Biochemist: The target is a C4-type zinc ribbon domain-containing protein from an Eisenbacteria bacterium: MNDQLQALVALQDLDLLIREAKDPERATQEEELGFPLGGVDKLERTRERLAKQIDDRLLQLYERMSRRYDRVVVRVEGSVCLGCFMGLPTAATRRVSDSRRVENCENCGRILYRI

The starting design is a 94-residue minibinder: DPGALERLLDAFERRGQRELVDDFRNFSDYEEYKRNPRRRRVVRKNMKAVLRMKARELGVDVDDFPELFDDDEDGAAFDAALAAAVERERRRRQ

Predicted starting complex, target first:
């Protein structure tokens, strides 16, 4: 997987943790998984450092799409986008596996990756 | 049984598959799924294919989940199972 995509997936995971840490009703389980409520500032500083590792255009795309979707960077399983569950053309599926370029779902616009 | 999808997802989660389970429980396009019959047919087919593939990978017997995998005329059994899973996750999040 592309280093930029790895960083972006990590950024999304971190953003989900930050959102949950700011929601008191959900914070208890996250504390048990290693991110205590008092650590929101630490999470946000970590986010800042991680975001600096990401190409500005890719980060801007991610940030823009985050206003629409809770999950912007999604996996492809078989030939299916796991964001919208619509099918991808065979050529698009191959391009995601190649990992040389960032690929977007033709149906929903989400950023695609494969493990 | 409208709990079939949750039972399958629980089986996947017990076998360490968390990301796929979350993808199904947090299906953000569910409102579009409910409104659009053509999209419903396509998405249902793709969801079944993904679930079947992962079940084979994890050693889960799809025959234990006929509501999800047997052919039915309009997908009513699958749709009921999906609705239950998505609605249960929405209540858990509130």
């Amino acid at each position: 997987m592309n280093d930029q995509l790895q960083a972006l997936v990590a950024l999304q995971d971190l953003d989900l943790l930050i959102r949950e840490a700011k929601d008191p009703e959900r914070a208890t389980q996250e504390e048990e998984l290693g991110f205590p409520l008092g650590g929101v500032d630490k999470l946000e500083r970590t986010r800042e450092r991680l975001a600096k590792q990401i190409d500005d255009r890719l980060l801007q795309l991610y940030e823009r799409m985050s206003r629409r979707y809770d999950r912007v960077v999604v996996r492809v399983e078989g030939s299916v986008c796991l964001g919208c569950f619509m099918g991808l053309p065979t050529a698009a599926t191959r391009r995601v596996s190649d990992s040389r370029r960032v690929e977007n779902c033709e149906n929903c616009g989400r950023i695609l990756y494969r493990i | 049984d409208p709990g079939a999808l949750e039972r399958l997802l629980d089986a996947f989660e017990r076998r360490g598959q968390r990301e796929l389970v979350d993808d199904f429980r947090n299906f953000s396009d569910y409102e579009e799924y409910k409104r659009n019959p053509r999209r419903r047919r396509v998405v249902r087919k793709n969801m079944k294919a993904v679930l079947r593939m992962k079940a084979r990978e994890l050693g889960v017997d799809v025959d234990d989940f006929p509501e999800l995998f047997d052919d039915d005329e309009d997908g009513a059994a699958f749709d009921a199972a999906l609705a239950a899973a998505v609605e249960r996750e929405r209540r858990r999040r509130q």

Where do they meet?

Structural biologist: All structures and binding outcomes here are calculated, not measured. The site centers on a target loop bearing Val80, Leu82, Cys84, Phe85 and Met86, flanked by the charged Arg71, Arg75, Glu77 and Arg110. The binder covers it mainly with its second and fourth helices and the loop after the second.

Biochemist: What does Asp29Glu/Arg92His do to the binder?

Structural biologist: Predicted binding is essentially unchanged, so the start remains the running best. In the binder's loop, Glu29 still touches target Cys84 but lacks Asp29's salt bridge to Arg110. Neither residue at 92 makes steady contact.

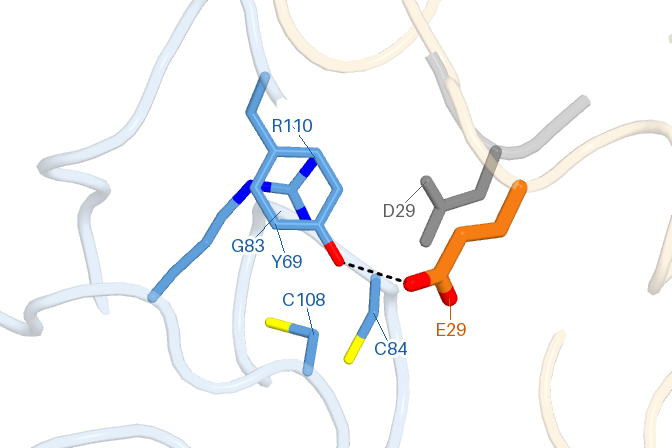
Asp29Glu near target Cys84 and Arg110, with the old side chain gray, the new one orange and target residues blue. Each close-up shows one of several predicted models, with close polar atoms joined by dashes; the text goes by what most predictions agree on, which may be fewer bonds.

Biochemist: And Val43Leu, in the fourth helix?

Structural biologist: The calculation disfavors it. Leucine adds target Met86 to valine's contact with Phe85, while binder Asp29 leaves Cys84. The extra bulk may shift the fit.

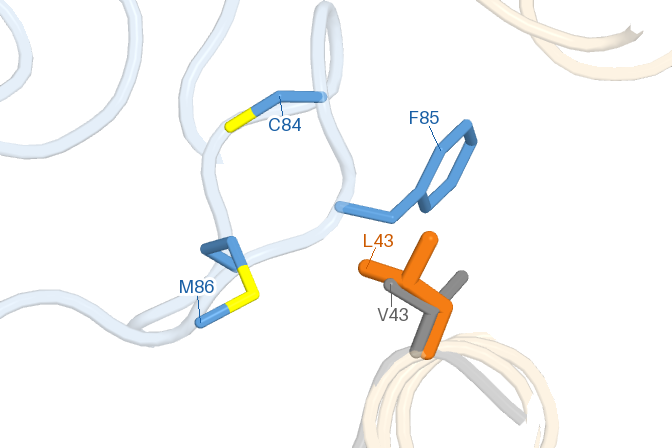
Val43Leu beside target Phe85 and Met86.

Biochemist: What about Gln17Ala/Met47Phe?

Structural biologist: The pair is predicted to be harmless, without gain. Phe47, in the fourth helix, rests on target Phe85 as methionine did, and loop position 17 has no steady partner either way.

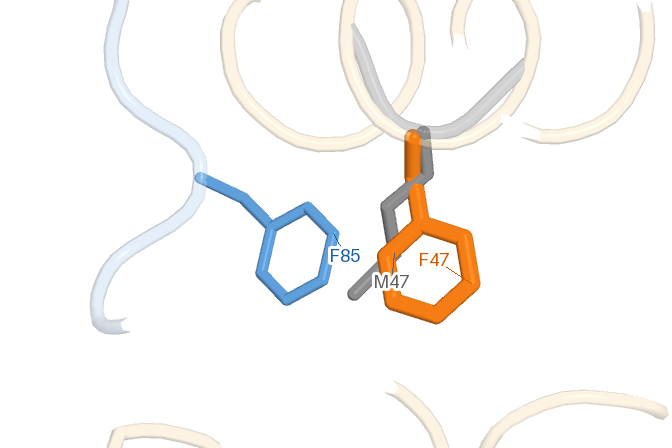
Met47Phe with target Phe85.

Biochemist: And Arg93Lys, near the binder's C-terminus?

Structural biologist: Predicted binding stays about level. Arginine bridged to target Asp70 but sat near the like-charged Arg19. Lysine does neither and only grazes target Asp23, so loss and relief may cancel.

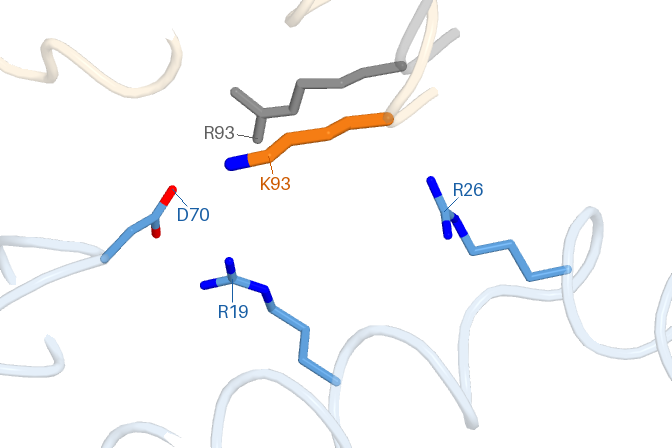
Arg93Lys with target Arg19, Arg26 and Asp70.

Biochemist: How does Phe27Tyr fare?

Structural biologist: It is favored by the calculation and becomes the running best. This loop ring now covers target Cys84 as well as Phe85, and binder Asn26 gains contact with Arg71. Broader packing may outweigh the salt bridge lost between binder Glu19 and target Arg75.

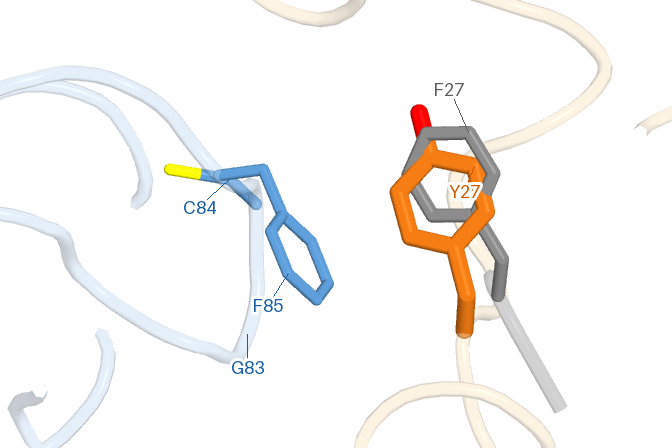
Phe27Tyr beside target Cys84 and Phe85.

Biochemist: What about Glu19Tyr, in the second helix?

Structural biologist: That is computed to be unfavorable. Tyrosine keeps the contact with target Arg75 and reaches Ile115, but removes a negative charge, which plausibly matters beside an arginine.

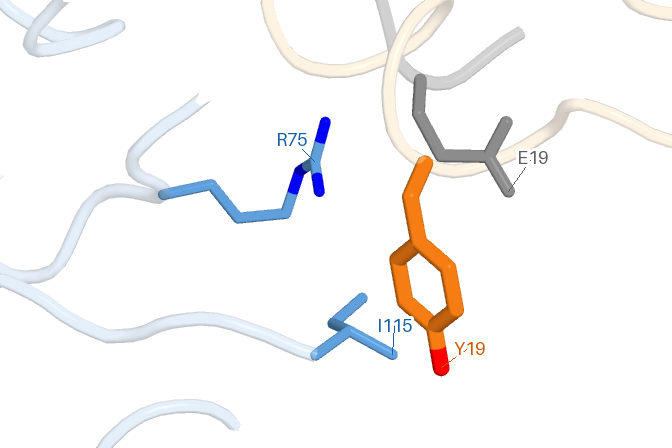
Glu19Tyr with target Arg75 and Ile115.

Biochemist: And Asp29Met?

Structural biologist: Predicted binding is reduced. Methionine trades the salt bridge to target Arg110 for packing on Cys84. The earlier Glu29 variant lost that bridge without penalty, so the bridge alone is an unlikely explanation.

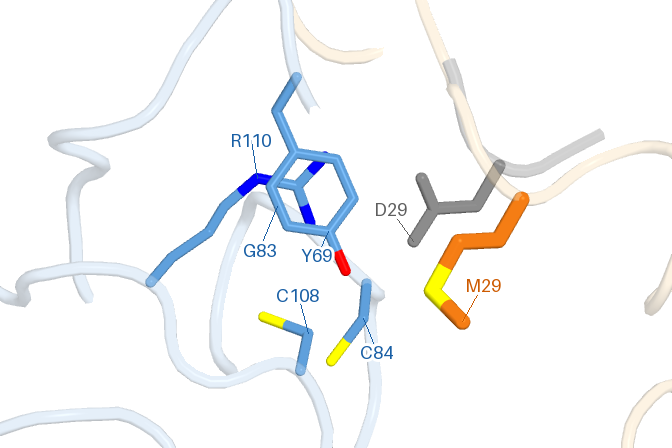
Asp29Met near target Cys84 and Arg110.

Biochemist: What does Glu19Ile/Arg39Val do?

Structural biologist: It is inferior by the score. Ile19 lies against target Arg75 without a complementary charge, and Val39, in the fourth helix, loses arginine's contact with Met86. Either could be responsible.

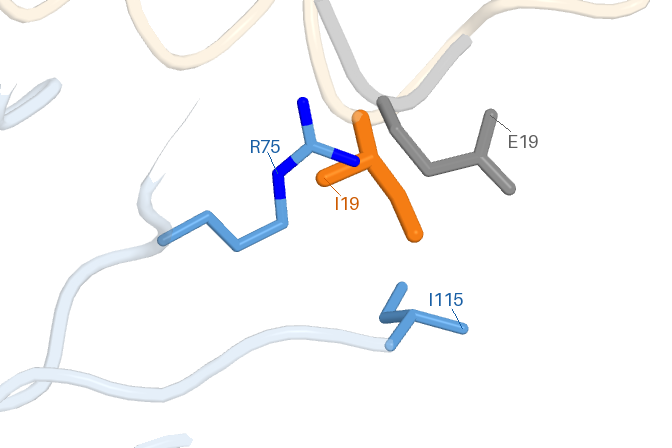
Glu19Ile with target Arg75 and Ile115.

Biochemist: And Asn26Ser/Arg39Glu?

Structural biologist: The pair is predicted to be harmful. The shorter Ser26, in the second helix, hardly reaches target Arg71, while Glu39 leaves Met86 and just brushes Asn107. Both lose packing, so the blame cannot be divided.

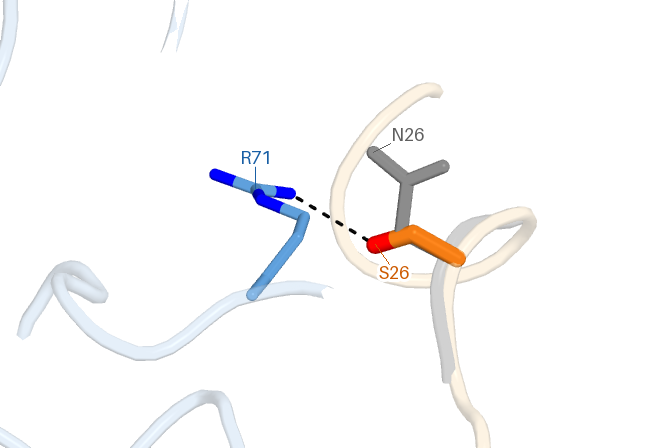
Asn26Ser beside target Arg71.

Biochemist: How about Leu20Val/Arg39Met?

Structural biologist: The calculation disfavors this variant. In the second helix, Leu20 lightly touched target Arg75 and Leu82, whereas valine grazes only Arg75. Met39 makes less contact with Met86 than arginine did. Thinner coverage of the hydrophobic loop may be the cost.

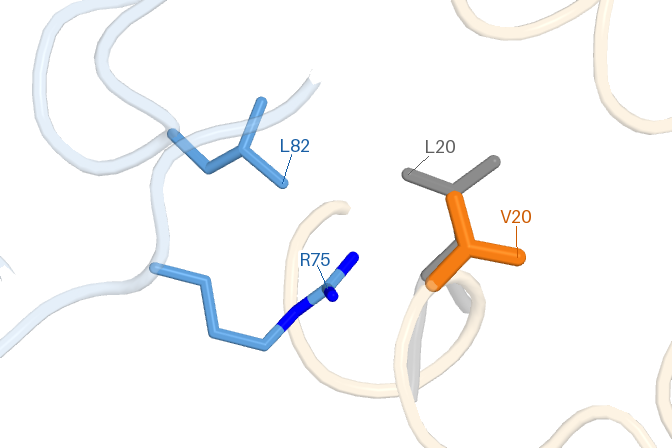
Leu20Val with target Arg75 and Leu82.

Biochemist: What happens with Asn46Leu/Val50Arg?

Structural biologist: It is far inferior by the score, and the complex cannot be placed reliably, so the new contacts are unknown. In the fourth helix, both original residues packed against target Val80, and Asn46 hydrogen-bonded to the Phe85 backbone. Leucine's side chain cannot make that bond, and arginine brings bulk and charge to a nonpolar spot. Either might disrupt the fit.

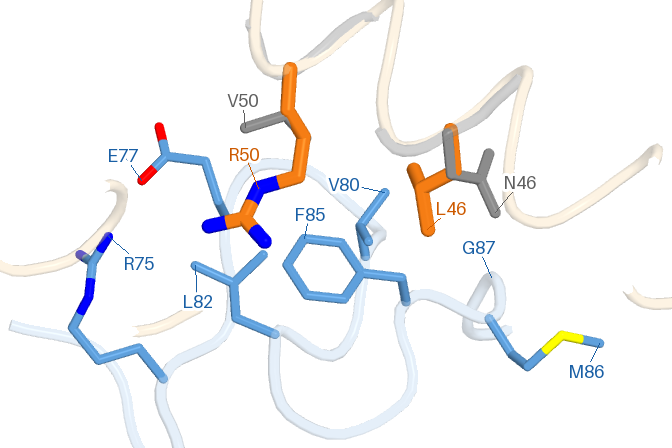
Asn46Leu/Val50Arg laid onto the earlier design's pose, near target Val80, Leu82 and Phe85.

Biochemist: And Tyr27Met/Arg39Ile?

Structural biologist: The combination is computed to be unfavorable. Ile39 preserves the contact with target Met86, but Met27 holds only Phe85, letting go of Cys84.

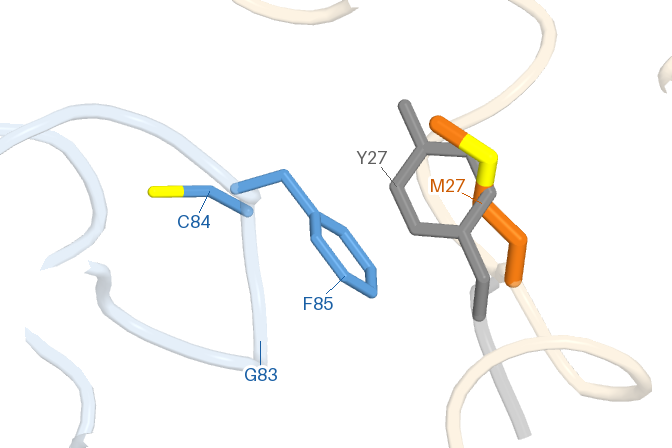
Tyr27Met, from the paired variant, beside target Cys84 and Phe85.

Biochemist: What about Tyr27Met alone?

Structural biologist: Predicted binding is reduced, so this replacement is costly by itself. The contact with target Cys84 again goes, despite salt bridges gained elsewhere. A flat ring probably suits this surface better than a flexible chain.

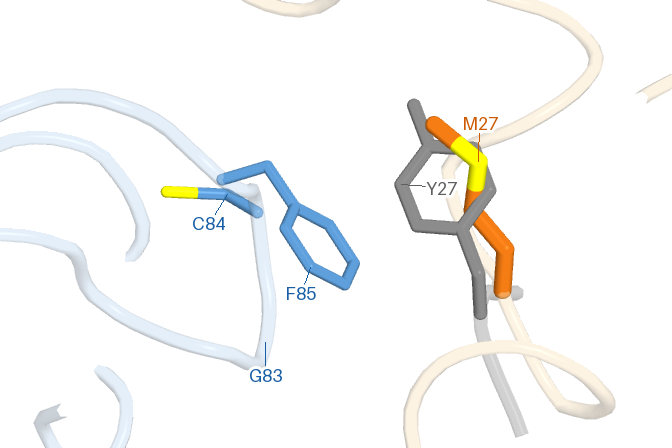
Tyr27Met alone, beside target Cys84 and Phe85.

Biochemist: How does Gln17Glu/Asp23Ala fare?

Structural biologist: Predicted binding is improved, and this becomes the running best, retaining Tyr27. Position 17, previously without a steady partner, takes over the salt bridge to target Arg75 from Asp23. Ala23, in the second helix, packs against Phe85 as well as Leu82. Binder Glu19 gains hydrogen bonds to Tyr113 and the Arg75 backbone, though binder Asn26, Asp29 and Arg39 lose contacts. Moving the charge off the hydrophobic patch may be the benefit, but neither replacement is isolated.

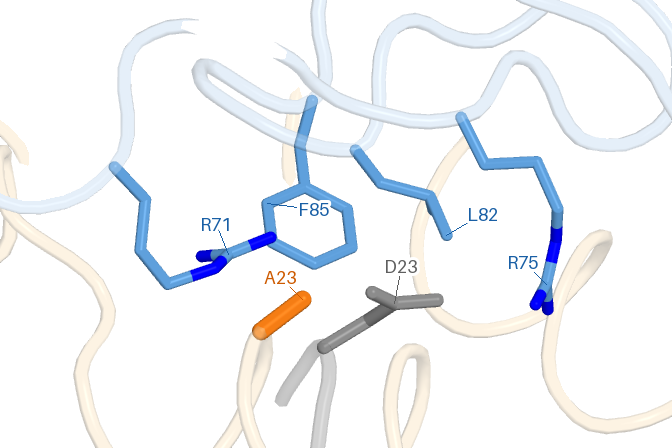
Asp23Ala with target Arg75, Leu82 and Phe85.

Biochemist: And Val42Ile, in the fourth helix?

Structural biologist: It is predicted to be harmless, but is not kept. Both side chains rest on target Met86, and the extra carbon brings no evident gain.

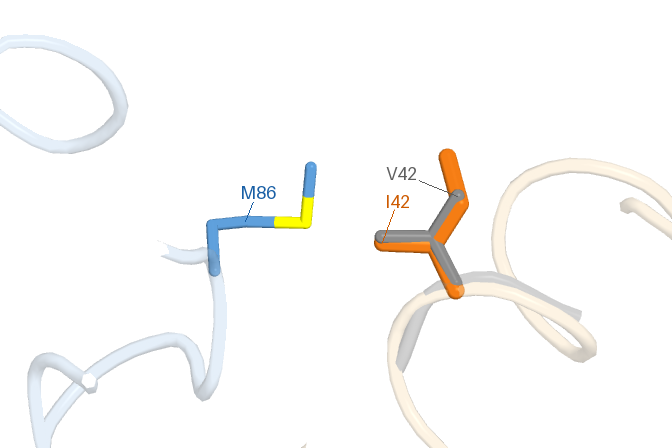
Val42Ile beside target Met86.

Biochemist: What about Ala23Glu/Ser28Leu?

Structural biologist: The calculation strongly disfavors it. Glu23 reaches target Arg71 but puts a charge against Leu82 and Phe85. In the loop, Leu28 exchanges serine's hydrogen bond to Arg110 for contact with Tyr69. Both could contribute.

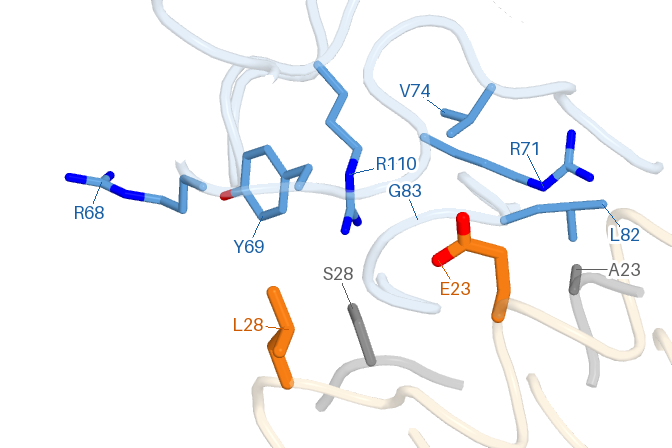
Ala23Glu/Ser28Leu with target Tyr69, Arg71, Leu82 and Arg110.

Biochemist: And Glu17Arg/Asp22Gly?

Structural biologist: That is predicted to be harmful. Glu17's salt bridge to target Arg75 and Asp22's to Arg71 both vanish, with no steady contacts in return. Glycine may also loosen the second helix.

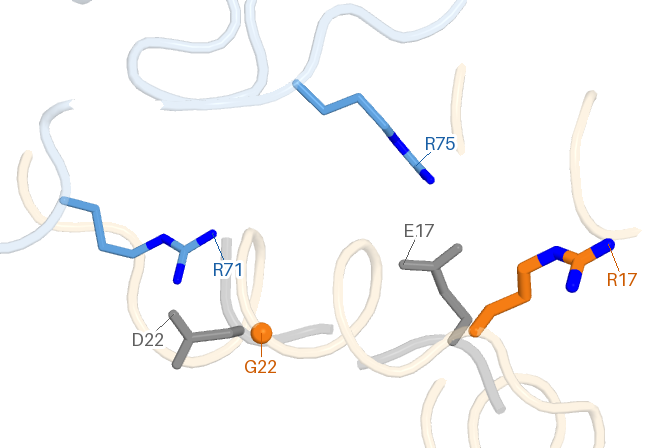
Glu17Arg/Asp22Gly with target Arg71 and Arg75.

Biochemist: What does Arg18Met/Ser28Leu do?

Structural biologist: It is inferior by the score. Position 18, in the second helix, has no steady partner either way, so suspicion falls on Leu28, again touching target Tyr69 instead of bonding to Arg110. The drop is smaller than with Glu23, hinting that the glutamate carried its own cost.

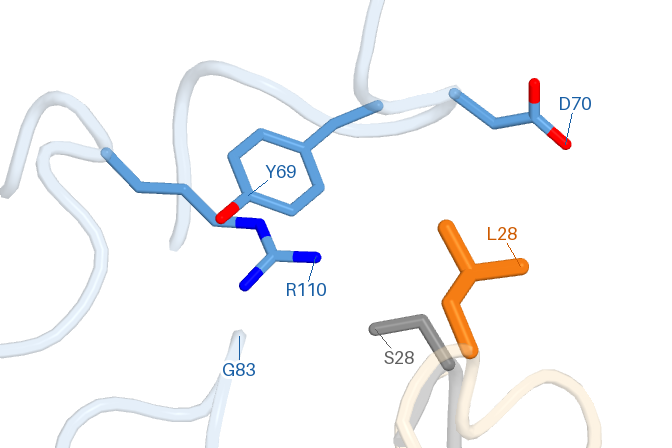
Ser28Leu near target Tyr69 and Arg110.

Biochemist: And Leu20Ile/Arg93Met?

Structural biologist: Predicted binding is reduced. Leu20 now spans target Glu77 and Leu82, but isoleucine keeps only Glu77. Met93 escapes the like charge of target Arg19 and merely grazes Arg26. Lost packing at 20 is a plausible cause, though not an isolated one.

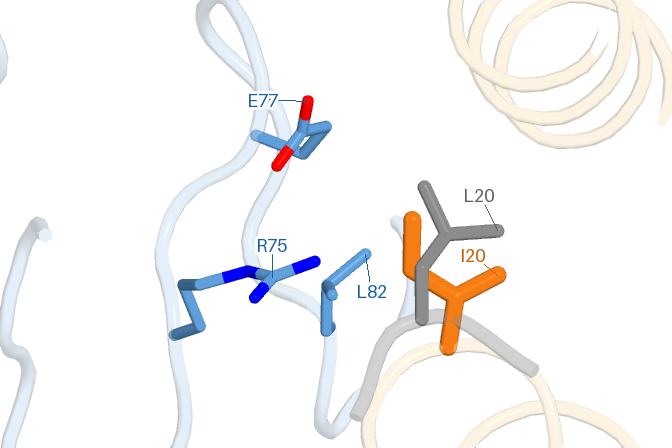
Leu20Ile with target Glu77 and Leu82.

Biochemist: Which design is best overall?

Structural biologist: The one carrying Gln17Glu/Asp23Ala/Phe27Tyr, which is far superior to the start by the score and has a confidently predicted interface. Its sequence is: DPGALERLLDAFERRGERELVDAFRNYSDYEEYKRNPRRRRVVRKNMKAVLRMKARELGVDVDDFPELFDDDEDGAAFDAALAAAVERERRRRQ

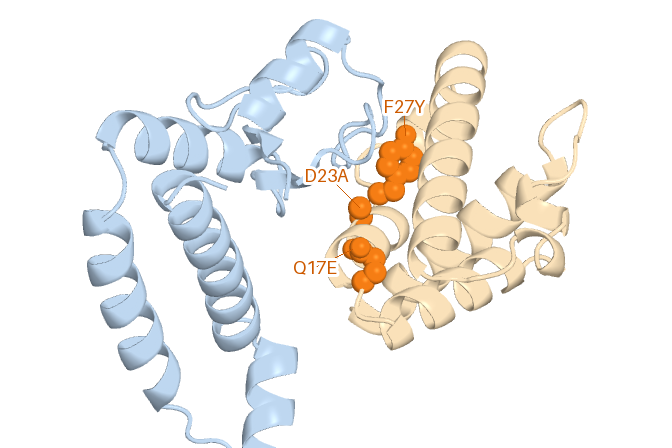
The final complex, target pale blue and binder pale orange, with side chains that differ from the start as orange spheres.

Biochemist: What does this target want from a binder?

Structural biologist: The predictions favor a nonpolar center with polar edges. Binder Ala23, Phe24, Tyr27 and Met47 surround target Phe85, with tyrosine preferred at 27 even though its Cys84 contact does not persist in the final design. Binder Leu20 and Val50 cover Leu82, Val42 meets Met86, and Asn46 bonds to the Phe85 backbone. At the rim, acidic binder residues at 17 and 22 pair with Arg75 and Arg71, Glu19 bonds to Tyr113, Ser28 to Arg110, and Lys54 pairs with Glu77.

The predictions discourage leucine at 43, methionine at 27 or 29, and tyrosine at 19. From paired replacements, and so less certainly, they also argue against charge at 23, beta-branching at 20, leucine at 28, removing the acids at 17 and 22, and putting leucine at 46 together with arginine at 50.